# A minibinder for a starvation-inducible DNA-binding protein from Bacillaceae

Target sequence: MSTEQRAKDVAELELQVNRQLSNLHVLYIKLHHYHWYVKGPHFFSLHEKFEDMYDSTKNHIDEIAEHMLAIKMKPCASMDEFMRNATIKEASGHEAADEMVETISDDLFAIGEESKQLIESLEEHQEFAIADVFHAMLEEYKKDDWMLRAYLNKE

Starting binder: DEIEEIEEENEEEQDELLEEFRENYYQAKDKLYRKYQKEKERNPDESLEARRKRARKFIRSADKAFEALLKKYVKKLKKADEKYEEKIEEAKQ

Computed backbone of the complex, before any changes:
Amino acid sequence: MSTEQRAKDVAELELQVNRQLSNLHVLYIKLHHYHWYVKGPHFFSLHEKFEDMYDSTKNHIDEIAEHMLAIKMKPCASMDEFMRNATIKEASGHEAADEMVETISDDLFAIGEESKQLIESLEEHQEFAIADVFHAMLEEYKKDDWMLRAYLNKE
Amino acid sequence: DEIEEIEEENEEEQDELLEEFRENYYQAKDKLYRKYQKEKERNPDESLEARRKRARKFIRSADKAFEALLKKYVKKLKKADEKYEEKIEEAKQ
């Protein structure tokens, strides 16, 4: 692989990692929104679950961005970039509690599907440390998704 | 000086190419998302398996759009680099 081709591959990986970093920022804000506005008979458990998830999402954001910097990639750091790069959408502001849970479950699934492809690319380029960060994040989100689907009484 | 001006123009062009890529991707993704959302709303009682198959199709389509646009962006960057190198060489004379 030529030096020019390797440089292009790193630039492509940077954009793909930034897509996931952007997803996590949208998810982070969405989880705060749902934490504040959830209503209904399950308020206390959902209020706590959404907070637990945005706390962990904050940690994933920091780990990804710092690993990017360590390998001389540039993490996105503006709201405009997050909204343009992300696959998932911000909250509508009209979701009922069950819709909030279903939306987060859908978001975790989308992040997981995109990250699996990214992990393969990172490992092909021997960027194992940042790939491990994504592996750990996806393992945690798989457990979260299981809990969210149990709440919805869906498998 | 002339070299510095050429470097500023190159940086501006690279910024414009990146923004063009981002805007094109945003619009392609938004169109795919709206189609995905409509199909999901038409099938509120579908199984989890069907729901995830639909989501995977949307994600795969968005990934293909990203990859196609990325190839165009990289090609344009290559042309911009060639143009920049020619201008620098001419300025050295």

All structures here are computed, so every effect on binding is a prediction rather than a measurement.

## The binder's second helix

What do p.Leu48Trp and p.Phe58Tyr do in helix 2?

Prediction: The variant ranks about level with the starting design, which remains the reference. Trp48 keeps leucine's contact with target Arg149 and also reaches Lys154, while Tyr58 stays against target Thr87 and adds a hydrogen bond to its backbone. Binder Arg51 stops resting against target Glu102. The larger side chains fit, but bring no net gain.

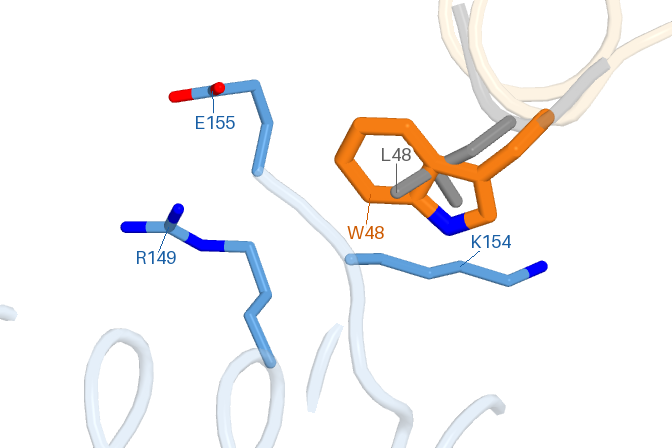
p.Leu48Trp beside target Arg149, Lys154 and Glu155, with the old binder overlaid on the new pose, the old side chain gray, the new one orange and target residues blue. In every panel, a dashed line is a polar contact in that particular model; the text goes by what most predictions agree on, which may be fewer bonds.

How does p.Arg52Glu fare on the same helix?

Prediction: It comes out far behind, with no reliably placed complex, and is dropped. Binder Arg52 lies against target Phe109 and forms a salt bridge with Asp145, despite the positive Arg149 nearby. Glutamate is shorter and would repel Asp145, which probably outweighs any attraction to Arg149.

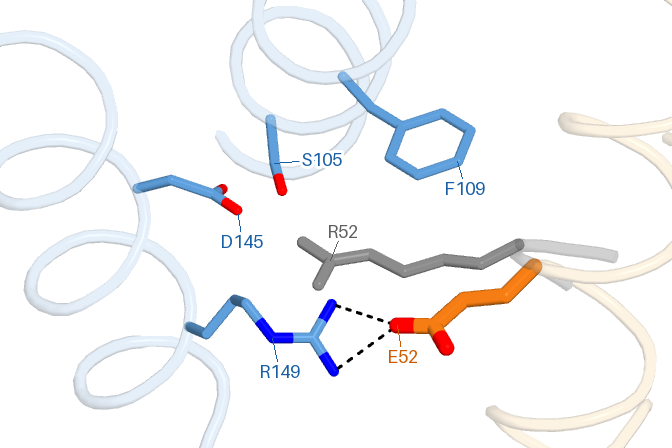
p.Arg52Glu with target Ser105, Phe109, Asp145 and Arg149.

## Across the two helices

What if p.Leu18Gln, p.Glu23Met and p.Tyr33Phe in helix 1 join p.Arg51Pro in helix 2?

Prediction: This variant ranks far worse and is discarded, its docking left uncertain. In the reference, binder Leu18 grazes target Leu15, Glu23 pairs with target Arg84, and Tyr33 leans on target Lys89. Proline is a natural suspect, since it removes binder Arg51's salt bridges to target Glu102 and Asp106 and tends to disrupt helices, but no swap is isolated.

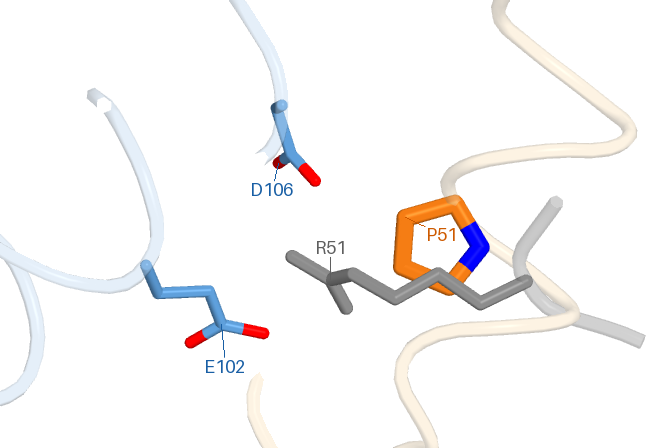
p.Arg51Pro with target Glu102 and Asp106.

What comes of p.Tyr33Ile, p.Arg52Asp, p.Ala55Val and p.Lys78Tyr?

Prediction: The set falls far behind and is not kept; no dependable binding mode emerges. Binder Asp52 repeats the charge reversal beside target Asp145. Valine may also crowd target Phe109, where binder Ala55 sits, while the other swaps remove the lysine paired with target Glu4 and the ring against target Lys89.

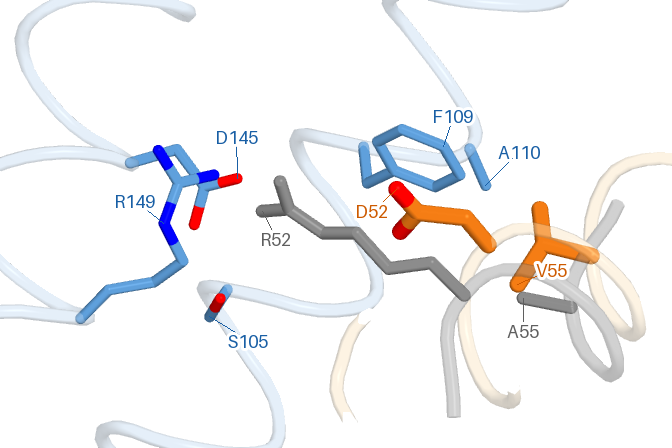
p.Arg52Asp and p.Ala55Val with target Ser105, Phe109, Ala110, Asp145 and Arg149.

Where do p.Glu19Gln, p.Phe21Leu, p.Arg56Lys and p.Leu70Lys leave the binder?

Prediction: Far behind the reference, which stays, and without a trustworthy placement. Neutralizing binder Glu19 rules out its salt bridge to target Arg84. Binder Phe21 covers target Leu15, Arg56 engages target Phe109 and Glu113, and Leu70 rests on target Glu12. Lysines could suit those glutamates, but charge matching may not replace a close fit.

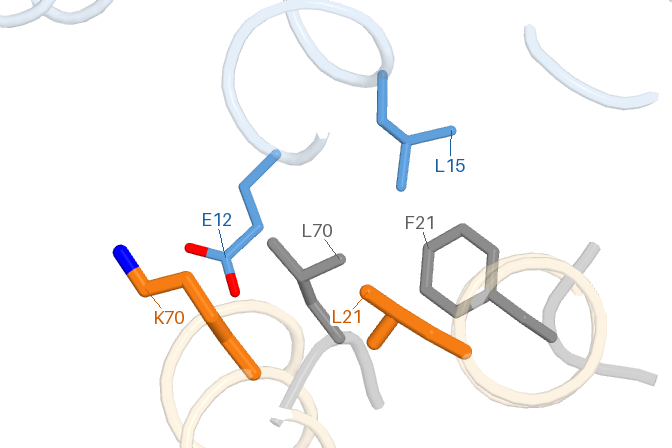
p.Leu70Lys and p.Phe21Leu with target Glu12 and Leu15.

How does p.Arg51Tyr do alongside p.Phe58Tyr?

Prediction: The pair ranks far worse, yields no convincing complex and is set aside. Binder Tyr58, at the target Thr87 contact, is tolerated in the first variant, so suspicion falls on position 51. A neutral ring cannot supply arginine's salt bridges to target Glu102 and Asp106.

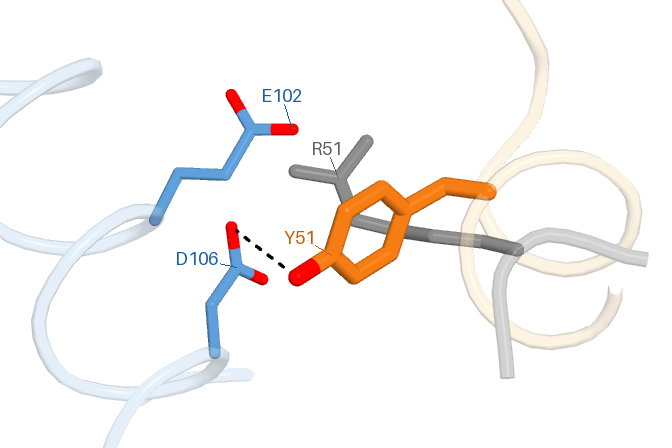
p.Arg51Tyr with target Glu102 and Asp106.

## Helix 1 and the target's Arg84–Lys89 stretch

What happens with p.Glu19Asp, p.Lys29Arg and p.Tyr33Arg in helix 1, plus p.Leu48Trp?

Prediction: The variant comes out ahead and becomes the reference, with all four swaps carried forward. Binder Arg29 hydrogen-bonds to the target backbone at Arg84 and Ala86, as lysine does, and adds Asn85. Binder Arg33 keeps the contact with target Lys89 and bonds to the backbone of Ala86 and Thr87. Arginine's many hydrogen-bond donors plausibly suit the exposed carbonyls of a helix end and loop.

Meanwhile, binder Trp48 touches target Glu102, Arg149 and Lys154, and the shorter Asp19 loses the salt bridge to target Arg84. The pose also shifts, giving binder Tyr26 a hydrogen bond to target Asn85 and separating binder Arg22's charge pair with target Glu81. No single swap can claim the gain.

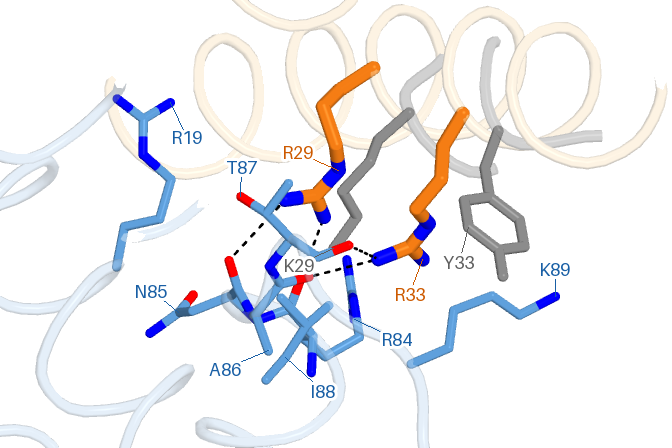
p.Lys29Arg and p.Tyr33Arg with target Arg19 and Arg84 through Lys89.

What does p.Tyr26Ala do in helix 1?

Prediction: It ranks better and is adopted. Binder Ala26 still touches target Arg84 but gives up tyrosine's contact and hydrogen bond with Asn85. Binder Asp19 now gains a salt bridge and a backbone hydrogen bond with target Arg84, and binder Arg22 settles against target Glu81. Some contacts go, including binder Tyr25's hydrogen bond to target Arg19. Removing the ring may let the helix seat more comfortably around target Arg84.

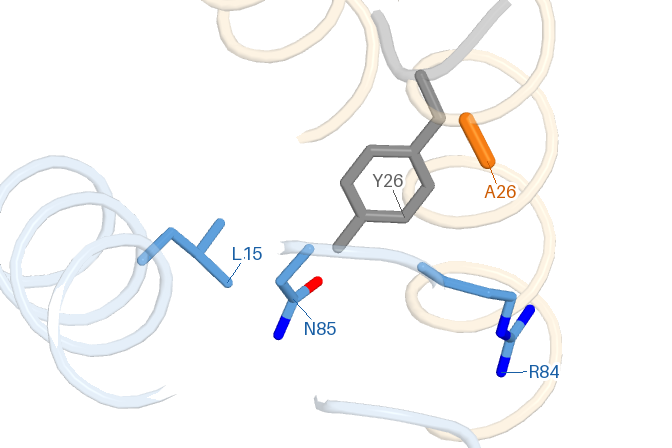
p.Tyr26Ala with target Leu15, Arg84 and Asn85.

How do p.Arg22Pro, p.Arg56Lys, p.Asp63Glu and p.Phe66Gln fare together?

Prediction: They rank far worse, and none is kept. Binder Pro22 loses arginine's salt bridge to target Glu81 and only brushes Arg84, which binder Asp19 also releases. In helix 2, Lys56 touches target Glu113 but loses the salt bridge and the Phe109 contact, and Glu63 fails to keep aspartate's pairing with target Arg19. Binder Gln66 hydrogen-bonds to that arginine and still meets target Leu15, but no longer Gln16. The losses are too widespread to blame on one swap.

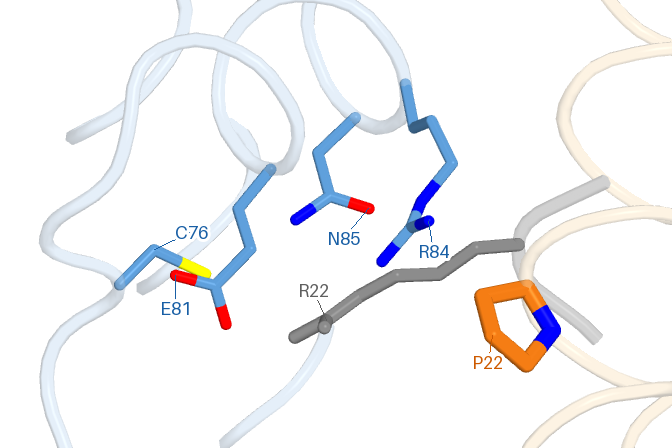
p.Arg22Pro with target Cys76, Glu81, Arg84 and Asn85.

## Nonpolar and outward positions

What about p.Ile59Leu and p.Val74Ile in helix 2?

Prediction: This pair comes out ahead, making it the new reference. Binder Leu59 retains target Ala110 and Glu113 but drops isoleucine's contacts with Phe109 and Glu114, while Ile74 meets target Lys8 just as valine does. Binder Asp63 is no longer close to the like-charged target Glu114, and binder Gln37 reaches target Lys89. That eased repulsion and leucine's greater helix preference could help, though the contacts offer no clear explanation.

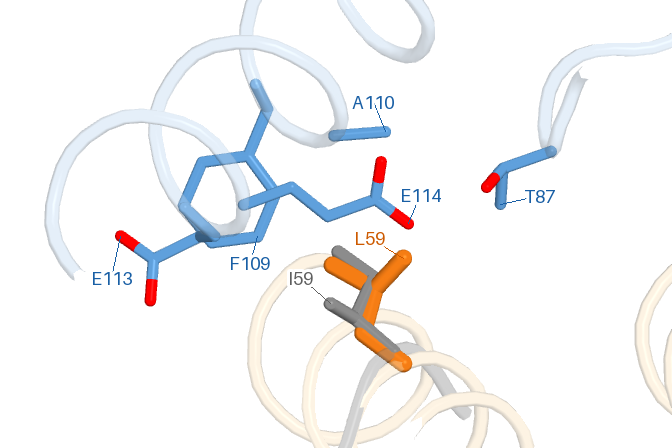
p.Ile59Leu with target Thr87, Phe109, Ala110, Glu113 and Glu114.

What is the effect of p.Arg34Glu in helix 1 with p.Glu49Gly in helix 2?

Prediction: The ranking is essentially unchanged, so the reference stands. Neither binder position holds a lasting contact with the target, before or after. That probably explains why even a charge reversal and a glycine are tolerated.

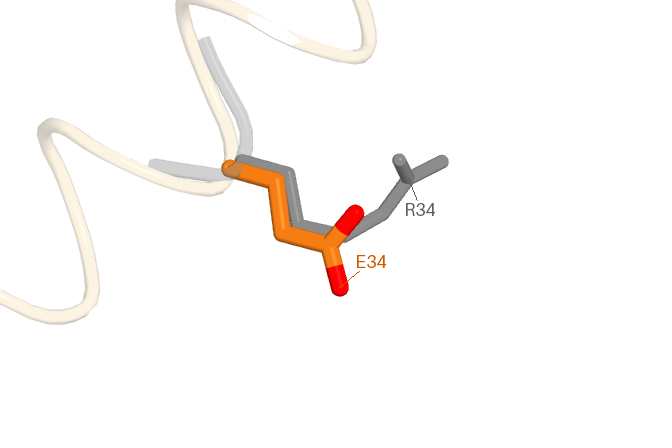
p.Arg34Glu, with no target residue close enough to draw.

## Binder position 22 and the wider interface

How do the helix 1 neighbors p.Arg22Gln and p.Glu23Asp perform?

Prediction: The variant lands far behind and is dropped. Binder Gln22 leaves target Glu81 and Arg84 for Lys72 and the backbone of Leu69. Binder Asp23 pairs with that same lysine, whereas glutamate only skims target Arg84. Farther off, binder Arg56 loses target Phe109, suggesting that the new contacts belong to a displaced, less favorable arrangement.

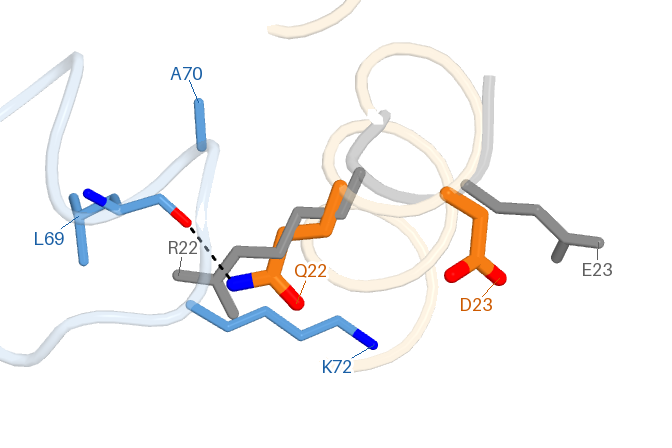
p.Arg22Gln and p.Glu23Asp with target Leu69, Ala70 and Lys72, the old binder overlaid on the new pose.

What follows from p.Arg22Glu, p.Lys40His, p.Leu59Val and p.Phe66Trp?

Prediction: A far worse rank and an unresolved binding mode leave the reference in place. Binder Glu22 would face the like-charged target Glu81, and the mostly neutral His40 is a poor substitute for lysine's salt bridge to target Asp106. Valine may underfill the space by target Ala110 and Glu113, while tryptophan may crowd target Leu15, Gln16 and Arg19. Any of these could contribute.

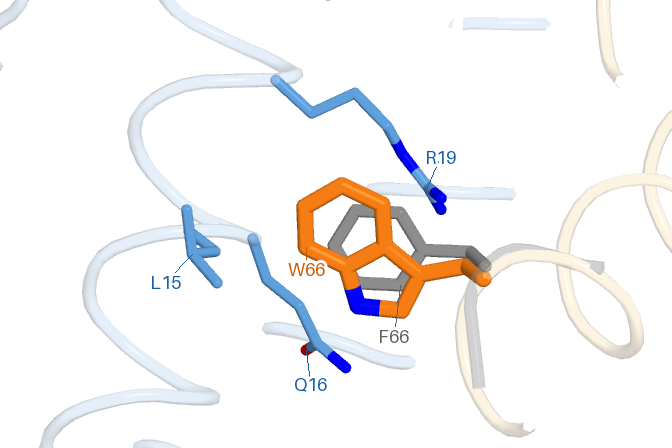
p.Phe66Trp with target Leu15, Gln16 and Arg19, the variant overlaid on the earlier design's pose.

What if p.Arg22Gln is combined with p.Arg52Glu?

Prediction: The combination ranks far worse, cannot be placed with assurance and is not retained. It removes the binder's salt bridges to target Glu81 and Asp145, along with the arginine that hydrogen-bonds to target Ser105. Since p.Arg52Glu alone causes a large drop in the starting design, this says little about binder Gln22.

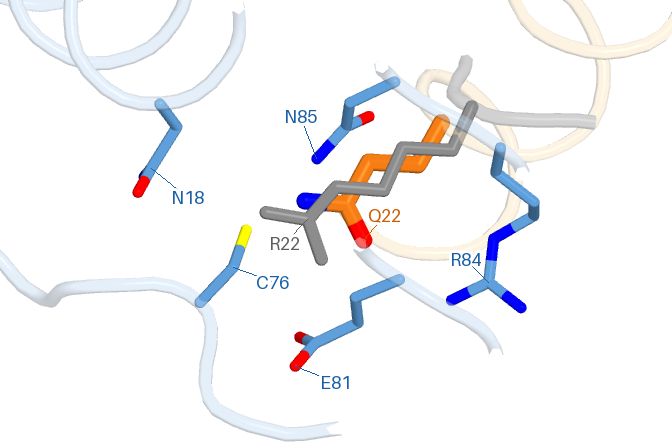
p.Arg22Gln with target Asn18, Cys76, Glu81, Arg84 and Asn85.

How does the binder take p.Arg29Asn, p.Arg56Thr, p.Leu59Tyr and p.Ile74Glu?

Prediction: It comes out far behind, with its position in doubt, and the swaps are abandoned. Binder Asn29 may be too short to reach the target backbone at Met83, Arg84 and Ala86. Threonine cannot reproduce binder Arg56's salt bridge to target Glu113, and tyrosine adds bulk near target Ala110. Binder Glu74 could pair with target Lys8, but any such benefit does not rescue the set.

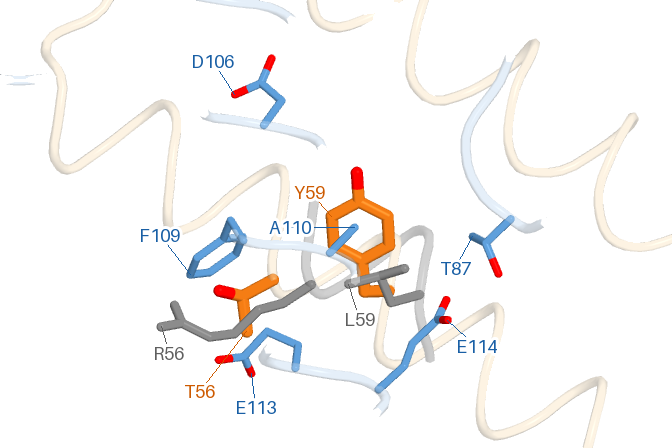
p.Leu59Tyr and p.Arg56Thr with target Thr87, Asp106, Phe109, Ala110, Glu113 and Glu114.

Where do p.Arg29Leu, p.Arg33Lys, p.Arg51Glu and p.Arg52Gly rank?

Prediction: Far worse than the reference, which is kept; no credible complex appears. Leucine's side chain cannot donate hydrogen bonds to the target backbone, and lysine may not match binder Arg33's hold on target Thr87 and Ile88. Binder Glu51 would repel target Glu102 and Asp106, while Gly52 leaves no side chain for target Phe109 or Asp145.

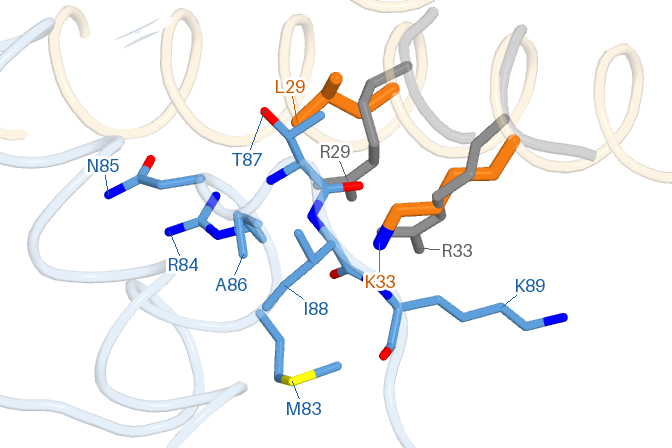
p.Arg29Leu and p.Arg33Lys with target Met83 through Lys89, the variant overlaid on the earlier design's pose.

## The whole interface

The best design carries p.Glu19Asp, p.Tyr26Ala, p.Lys29Arg, p.Tyr33Arg, p.Leu48Trp, p.Ile59Leu and p.Val74Ile. It ranks far better than the start, and its interface is predicted with confidence.

Final binder: DEIEEIEEENEEEQDELLDEFRENYAQARDKLRRKYQKEKERNPDESWEARRKRARKFLRSADKAFEALLKKYIKKLKKADEKYEEKIEEAKQ

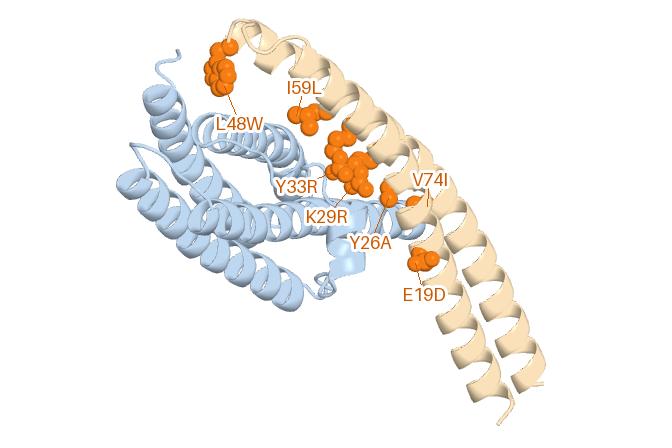
The final complex, with the target pale blue, the binder pale orange and side chains that differ from the start as orange spheres.

The predictions favor long, positive side chains facing the target's acidic residues. Binder Arg52, against target Phe109 and Asp145, has the most direct support. Binder Arg51 (target Glu102 and Asp106), Arg56 (target Glu113) and Arg22 (target Glu81) also look important, though they are only changed alongside other positions.

Along target Met83–Lys89, the favored design offers arginines at binder positions 29 and 33 for backbone hydrogen bonds, and a small alanine at 26. Binder Asp19 and Asp63 meet target Arg84 and Arg19, respectively. Nonpolar contact comes from binder Phe21, Phe66, Leu70 and Tyr73 around target Leu15, with Ala55 by target Phe109, Leu59 by target Ala110 and Ile74 by target Lys8.

The modeled outcomes argue against acids at binder positions 22, 51 and 52, and against prolines within the contacting helices. Extra bulk or hydrogen bonds do not guarantee a better predicted binder, and positions away from the target, such as 34 and 49, appear to offer freedom but little gain.